The target was a YdcH family protein from Thioclava.

Target sequence: MTEHLHTLSVEFPAYRVQLRELKAADPHAARLMEEYEAINEQVQRAMEGVQPIEALAEVDLRKKRAMLKDQIARALAQEVTAA

Starting antibody Fv, with heavy (HC) and light (LC) chains each numbered sequentially: VH: QVQLPESGPRLVKPSETLSLTCSVSGESVSSSKYNWTWIRQHPGKGLEWIGNIKHDGSTNYSPSLKTRLTISIDTSKNQFYLRLNSATAADTAVYYCAREQLYKRKSGGLLAVTDVWGQGTTVTVSS VL: DIVMTQSPLSLPVTPGEPASISCRSSQSIDESNLNRHVDWYLQKPGQSPQLLIYLLSRRASGVPDRFSGSGSGTYFTLKISRVEAEDVGVYYCMQSDGTLYTFGQGTKVEIK

Predicted starting complex, target first:
Amino acid sequence: MTEHLHTLSVEFPAYRVQLRELKAADPHAARLMEEYEAINEQVQRAMEGVQPIEALAEVDLRKKRAMLKDQIARALAQEVTAA
Amino acid sequence: QVQLPESGPRLVKPSETLSLTCSVSGESVSSSKYNWTWIRQHPGKGLEWIGNIKHDGSTNYSPSLKTRLTISIDTSKNQFYLRLNSATAADTAVYYCAREQLYKRKSGGLLAVTDVWGQGTTVTVSS
Amino acid sequence: DIVMTQSPLSLPVTPGEPASISCRSSQSIDESNLNRHVDWYLQKPGQSPQLLIYLLSRRASGVPDRFSGSGSGTYFTLKISRVEAEDVGVYYCMQSDGTLYTFGQGTKVEIK
Repeated sequence: MTEHLHTLSVEFPAYRVQLRELKAADPHAARLMEEYEAINEQVQRAMEGVQPIEALAEVDLRKKRAMLKDQIARALAQEVTAA
Repeated sequence: QVQLPESGPRLVKPSETLSLTCSVSGESVSSSKYNWTWIRQHPGKGLEWIGNIKHDGSTNYSPSLKTRLTISIDTSKNQFYLRLNSATAADTAVYYCAREQLYKRKSGGLLAVTDVWGQGTTVTVSS
Repeated sequence: DIVMTQSPLSLPVTPGEPASISCRSSQSIDESNLNRHVDWYLQKPGQSPQLLIYLLSRRASGVPDRFSGSGSGTYFTLKISRVEAEDVGVYYCMQSDGTLYTFGQGTKVEIK
């Protein structure tokens, strides 16, 4: 079924531990991840017909999801620095 | 710019101590940014980690070598050393010294990445 | 102890084509260990090893963007999008848990 599509663990499969630990340690990253998951749930419901929405609204949600993924990727890249 | 030449005897007799020196230039062995490590490669084989030493003198050793192994550091000479007691033919290899760059995670954790390698020196253990 | 197993051990390639090397750890690793990392090294013929990819997916300085690393859990992959003649040599994965360091057995890449 489609219920696991675009989850953070699917989108960042090498970083499951790092995402969890970063979420606990960095409030800004935590907000990004929570917003991503909320948006992804809305997109999944719309795709499955559980909660239909306008086509332009679905496009906007998908764009926001992609933007949040990019922001999360930047947070992951920046969480490790040379000592 | 950082260089790590290895030096020491090329031939070691069985039961004697294998001793190597890594002379570090372009960087200080006392810097808290780095660990210093030894790695070897047996003829026709892959890489085997031996152990490392931190700037504070603490060490981590490969379990297979631990009972025979000493790694030490001399900050005044900017060198670190490998001593492997009771050498056997199985210790015949190319020996590399290397630098580990430390990284720190925001979420906690310390990572050591081997980023600079010496040219390697061949040691043969034979009668 | 964790064993790192590479596949394939020998990889003949044609320049211009993609290549992929995998590395698998012998058991699931404690995911809460923040000191754990996976790195990749290349040893070109007659040379010392050099760092290629560190911390799973980061390219070392001077490494072309045709090289990429990825993976999760027990399975890790190094990919070359378009192999060049200069890419020949032996590739090693390495895993560290902060105290022990374990190399894979190596994958020899050569032009066929």

Structures and effects on binding were all computed with a model, not measured.

The first mutant, LC E31P, replaced a CDR-L1 glutamate that only grazed target Val17 and Arg20. It ranked lower than the starting design and could not be placed reliably on the target. With so little contact to lose, proline may have acted by restricting the loop's backbone.

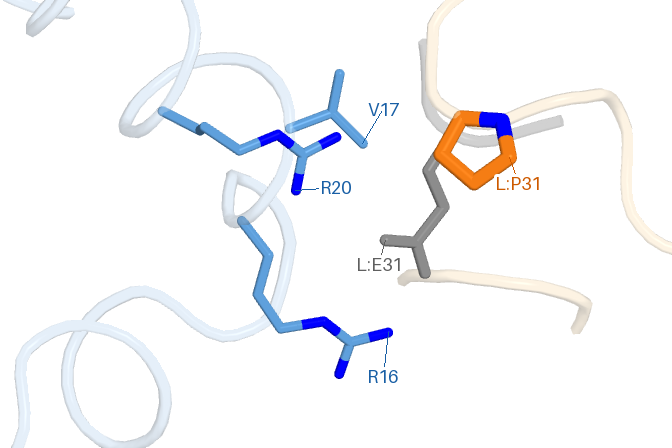
LC E31P beside target Arg16, Val17 and Arg20, with the old side chain in gray, the new in orange and the target's residues in blue. Each close-up shows one of several predicted models, with close polar atoms joined by dashes; the text follows the consensus of the predictions, so the two can differ.

HC K106L came with LC E31M/L56V. In CDR-H3, Lys106 had formed a salt bridge with target Asp26 and backbone hydrogen bonds with Glu79. LC Glu31 was peripheral, and LC Leu56 lay against target Ala14. The combination was predicted to weaken binding, and its pose was uncertain. Leucine cannot pair with an aspartate, a plausible cost, though the mutations were not separated.

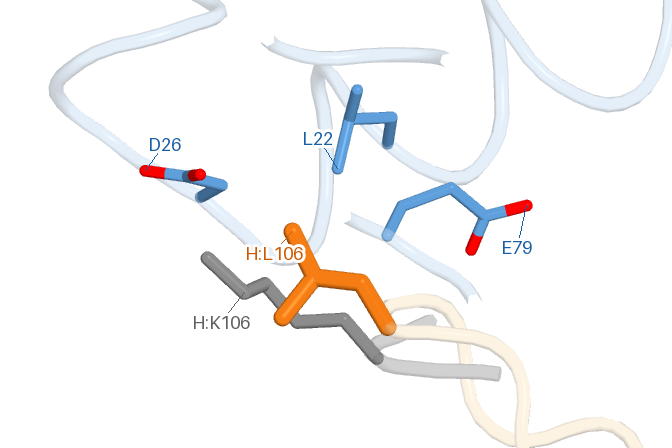
HC K106L with target Leu22, Asp26 and Glu79.

HC Y103P/K106R plus LC L34V altered the same lysine, a tyrosine lying along target Val80, Thr81 and Ala82, and a leucine touching target Glu21. The modelled interface deteriorated, with no dependable pose. Arginine preserved the charge, but proline may have distorted the stretch of CDR-H3 that paired with the target's C-terminal strand.

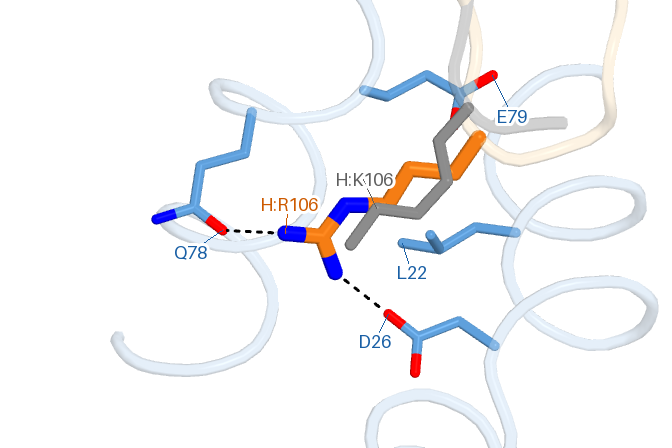
HC K106R with target Leu22, Asp26, Gln78 and Glu79.

Next came HC K104E with LC S57P/R58Y. HC Lys104 had bonded backbone to backbone with target Thr81. In CDR-L2, Ser57 had hydrogen-bonded to target Tyr15, and Arg58 to the backbone of target Ala77. This mutant ranked higher and became the incumbent.

HC Glu104 kept the backbone bond. LC Pro57 nestled against target Ala14, Tyr15 and Gln18, while LC Tyr58 contacted Tyr15 and Val80 and hydrogen-bonded to Glu79 and the Leu76 backbone. LC Leu56 traded its contact with target Ala14 for a backbone hydrogen bond to Gln18, and HC Leu111 left target Val80. The two new rings probably covered this partly hydrophobic patch better, although no mutation could be credited alone.

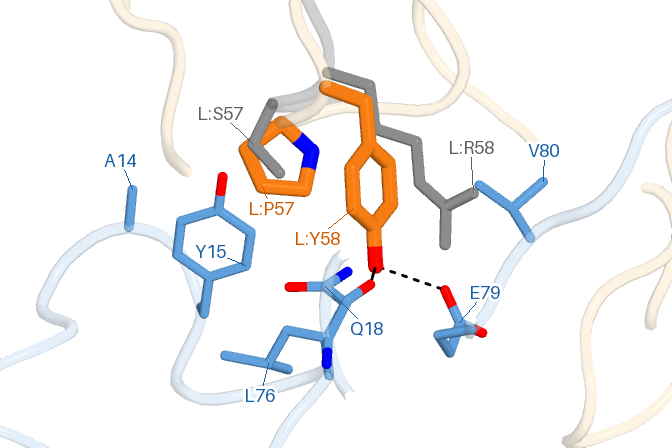
LC S57P/R58Y with target Ala14, Tyr15, Gln18, Leu76, Glu79 and Val80.

In HC L102F/E104D/S107R, the first two positions had made backbone bonds with target Ala83 and Thr81, and Ser107 had started out against target Glu21. The mutant fell far below the incumbent, and the model could not settle on a pose. Added bulk, or aspartate's poor strand propensity, might have upset the backbone pairing.

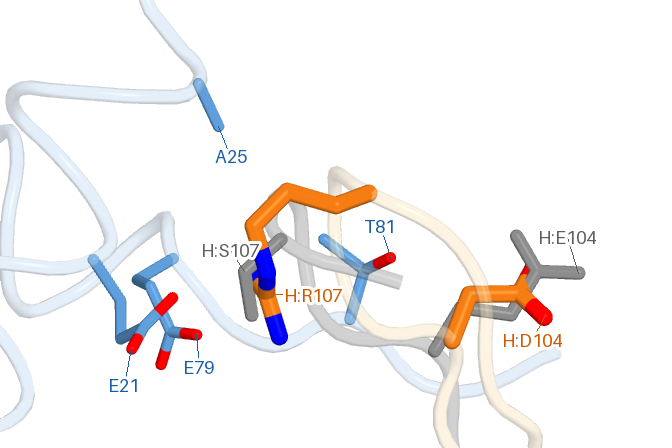
HC E104D/S107R with target Glu21, Ala25, Glu79 and Thr81.

HC R105N changed a single arginine, which had rested on target Glu79 and formed a salt bridge with it. Predicted binding weakened sharply, leaving no trustworthy pose. Asparagine is shorter and neutral, so this acidic surface probably needed the arginine's reach, its charge or both.

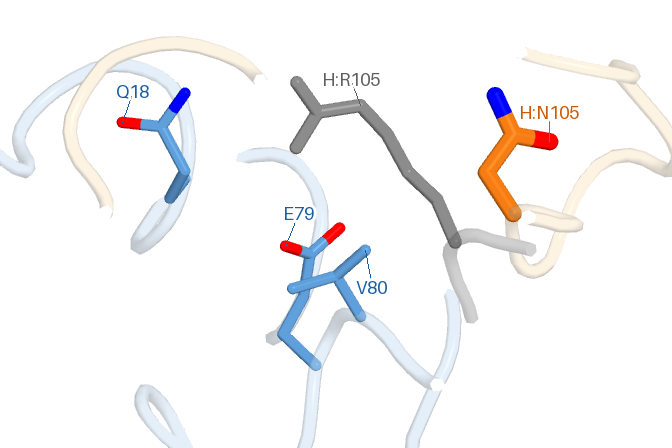
HC R105N with target Gln18, Glu79 and Val80.

HC Y103R/E104V with LC L56N replaced the tyrosine on the target's strand, the glutamate paired with target Thr81 and the leucine whose backbone bonded to target Gln18. The modelled interface deteriorated badly, and no placement was convincing. Putting polar side chains at HC 103 and LC 56 may have cost hydrophobic packing.

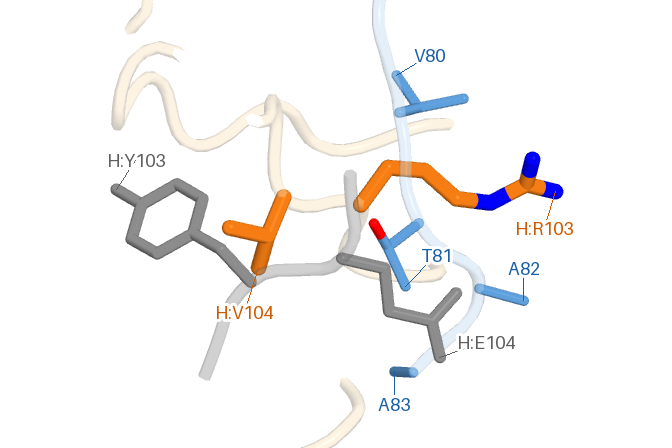
HC Y103R/E104V with target Val80, Thr81, Ala82 and Ala83.

HC K33L concerned a CDR-H1 lysine that just brushed target Ala83. It ranked much lower and lacked a reliable pose. That faint contact did not explain the drop, though a positive charge may have been useful near the target's C-terminus.

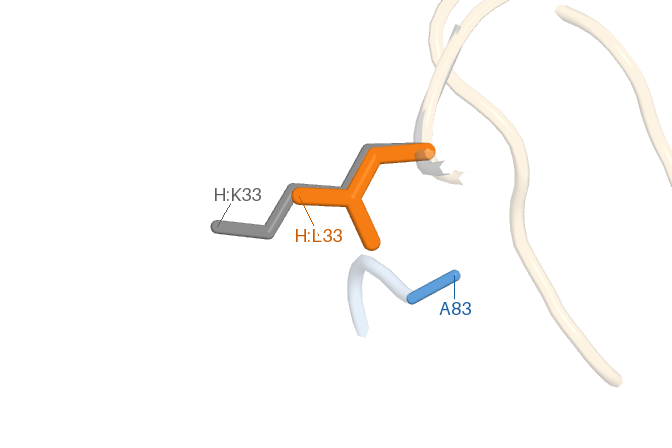
HC K33L with target Ala83.

LC L56V was then tried alone, shortening the residue whose backbone bonded to target Gln18. It was predicted to strengthen binding and was carried forward. Val56 only skimmed Gln18, so the contacts offered no explanation; perhaps a smaller, branched side chain suited the loop beside LC Pro57. The same mutation had been in an earlier, lower-ranking triple mutant on the starting background, showing how little such a result says about each member.

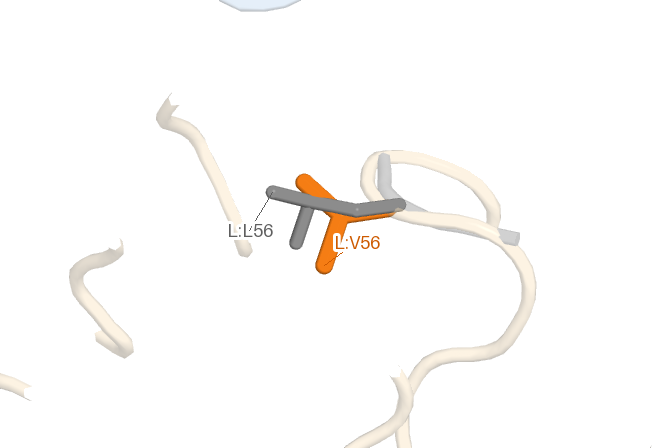
LC L56V, with no target residue close enough to draw.

LC L100S changed a CDR-L3 leucine with no consistent target contact. The ranking hardly moved, and the incumbent stayed. Serine made no steady contact either, as expected for a position outside the interface.

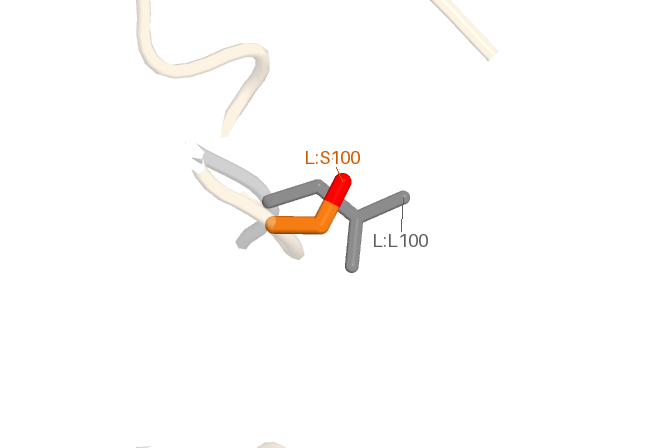
LC L100S, with no target residue in range.

HC Y103W/S107K was combined with LC P57L. HC Tyr103 had touched target Thr81 and Ala82, HC Ser107 had lightly met Glu21, Ala25 and Glu79, and LC Pro57 had sat against Ala14, Tyr15 and Gln18. A large loss of binding was predicted, and the pose became doubtful. All three replacements were bigger, so crowding was possible, as was loss of proline's rigidity.

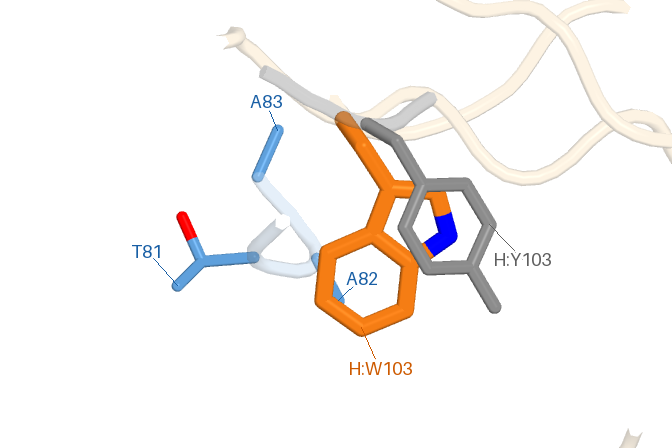
HC Y103W with target Thr81, Ala82 and Ala83.

HC L102F/K106Y with LC Y58F altered the leucine paired with target Ala83, the lysine touching Leu22 and Glu79 and bridging to Asp26, and the tyrosine hydrogen-bonded to Leu76 and Glu79. This mutant ranked far lower, with no well-defined pose. It removed both the lysine's charge and the tyrosine's hydroxyl, and either loss could have mattered.

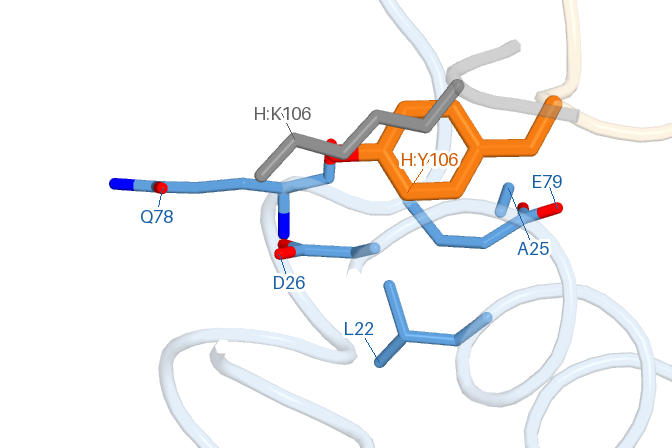
HC K106Y with target Leu22, Ala25, Asp26, Gln78 and Glu79.

HC Y103T/E104L/K106P changed three residues running alongside target Glu79 to Ala82, two of them bonded through their backbones. The modelled interface worsened greatly and could not be positioned with confidence. Proline lacks a backbone NH, so it may have broken the pairing with target Glu79, while threonine offered less packing surface than tyrosine.

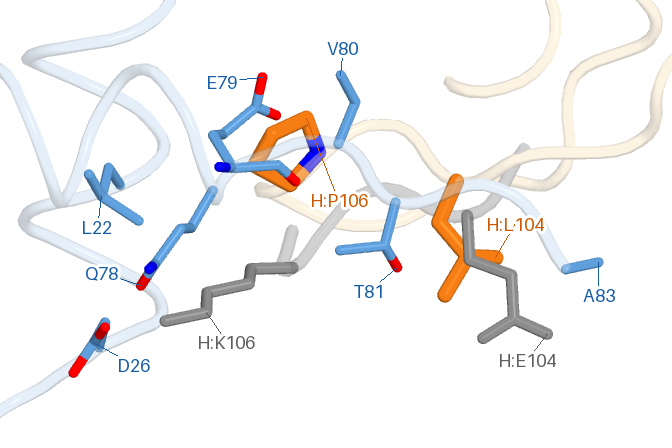
HC E104L/K106P with target Leu22, Asp26 and Gln78 to Thr81.

HC K33R returned to the lysine at the edge of target Ala83. Predicted binding was essentially unchanged, and the mutation was not kept. Arg33 made fuller contact with Ala83, and HC Lys106 with target Asp26, without evident benefit. Taken with the leucine result, this suggested that position 33 preferred a long, positive side chain.

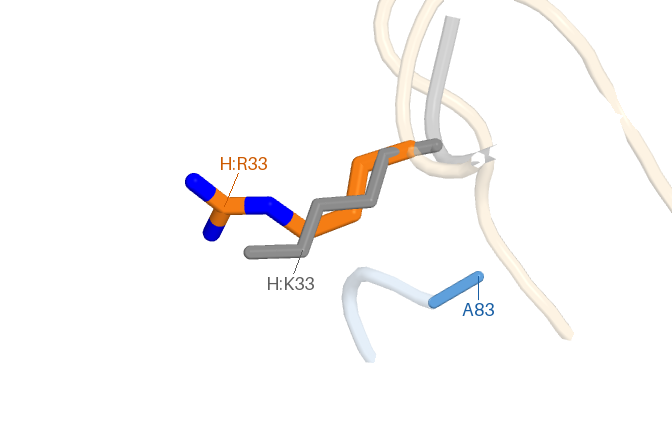
HC K33R with target Ala83.

HC G109T came with LC S32D/L55Y. Of the old residues, only LC Leu55 had steadily touched the target, at Val80. The modelled interface improved, making this mutant the incumbent.

LC Tyr55 spanned target Gln18, Glu79 and Val80 and hydrogen-bonded to Glu79. HC Tyr103 regained target Val80, and LC Val56 bonded through its backbone to target Gln18. In exchange, HC Arg105 left Val80, HC Lys106 lost its salt bridge to Asp26, and LC Pro57 left Gln18. The new tyrosine was the likeliest contributor, since HC Thr109 and LC Asp32 made no lasting contact, but it was never tested alone.

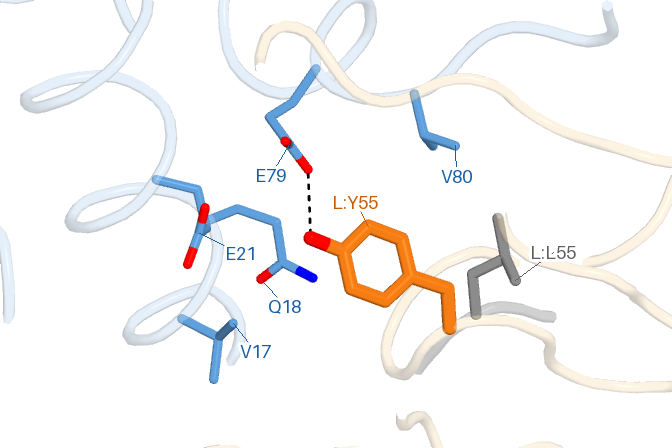
LC L55Y with target Val17, Gln18, Glu21, Glu79 and Val80.

HC Y103L replaced the ring lying over target Val80, Thr81 and Ala82. It ranked about level with the incumbent, which was retained. Leucine kept the contacts with Val80 and Thr81, suggesting that hydrophobic packing here did not require an aromatic ring.

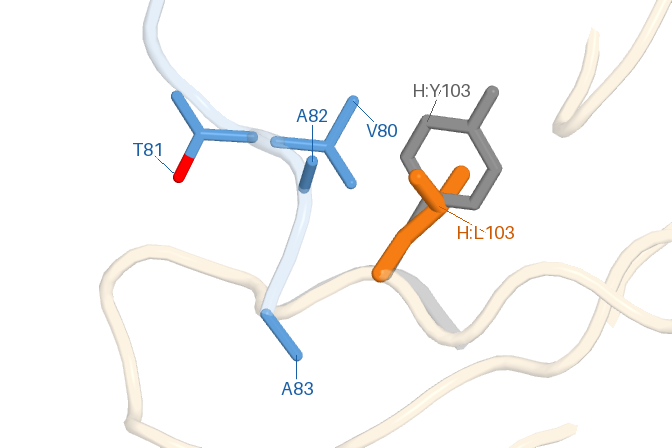
HC Y103L with target Val80, Thr81, Ala82 and Ala83.

The best design carried HC K104E/G109T and LC S32D/L55Y/L56V/S57P/R58Y. It ranked far above the start and had a confidently predicted interface.

Final sequence: VH: QVQLPESGPRLVKPSETLSLTCSVSGESVSSSKYNWTWIRQHPGKGLEWIGNIKHDGSTNYSPSLKTRLTISIDTSKNQFYLRLNSATAADTAVYYCAREQLYERKSGTLLAVTDVWGQGTTVTVSS VL: DIVMTQSPLSLPVTPGEPASISCRSSQSIDEDNLNRHVDWYLQKPGQSPQLLIYYVPYRASGVPDRFSGSGSGTYFTLKISRVEAEDVGVYYCMQSDGTLYTFGQGTKVEIK

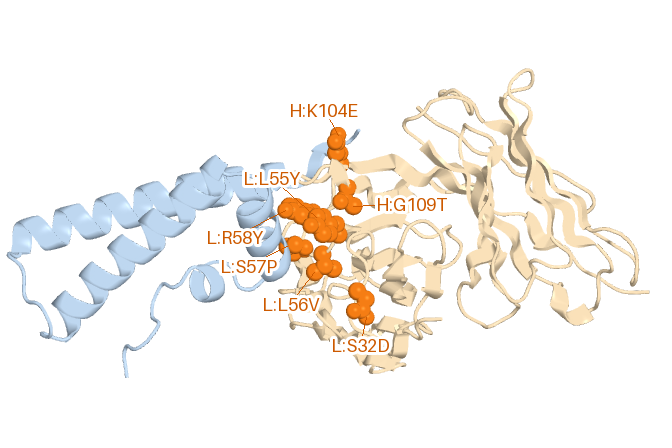
The final complex, with the target pale blue, the binder pale orange and the mutated side chains as orange spheres.

The predictions favored a binder that paired its backbone with the target's C-terminal segment: HC Leu102, Glu104 and Lys106 met target Ala83, Thr81 and Glu79, respectively, with tyrosine or leucine at HC 103 covering Val80. They also favored arginine at HC 105, which finished against target Glu21, and lysine or arginine at HC 33. HC Lys106 was never replaced without a predicted loss, though always alongside other mutations, and its salt bridge was absent from the final model.

In CDR-L2, the preferred set was Tyr55, Val56, Pro57 and Tyr58, covering target Ala14, Tyr15, Gln18 and Val80, with the tyrosines hydrogen-bonding to Glu79 and the Leu76 backbone. The clearest changes to avoid were HC R105N, HC K33L and LC E31P. Proline or extra bulk in the pairing stretch of CDR-H3 also looked unfavorable, on the weaker evidence of combined mutations.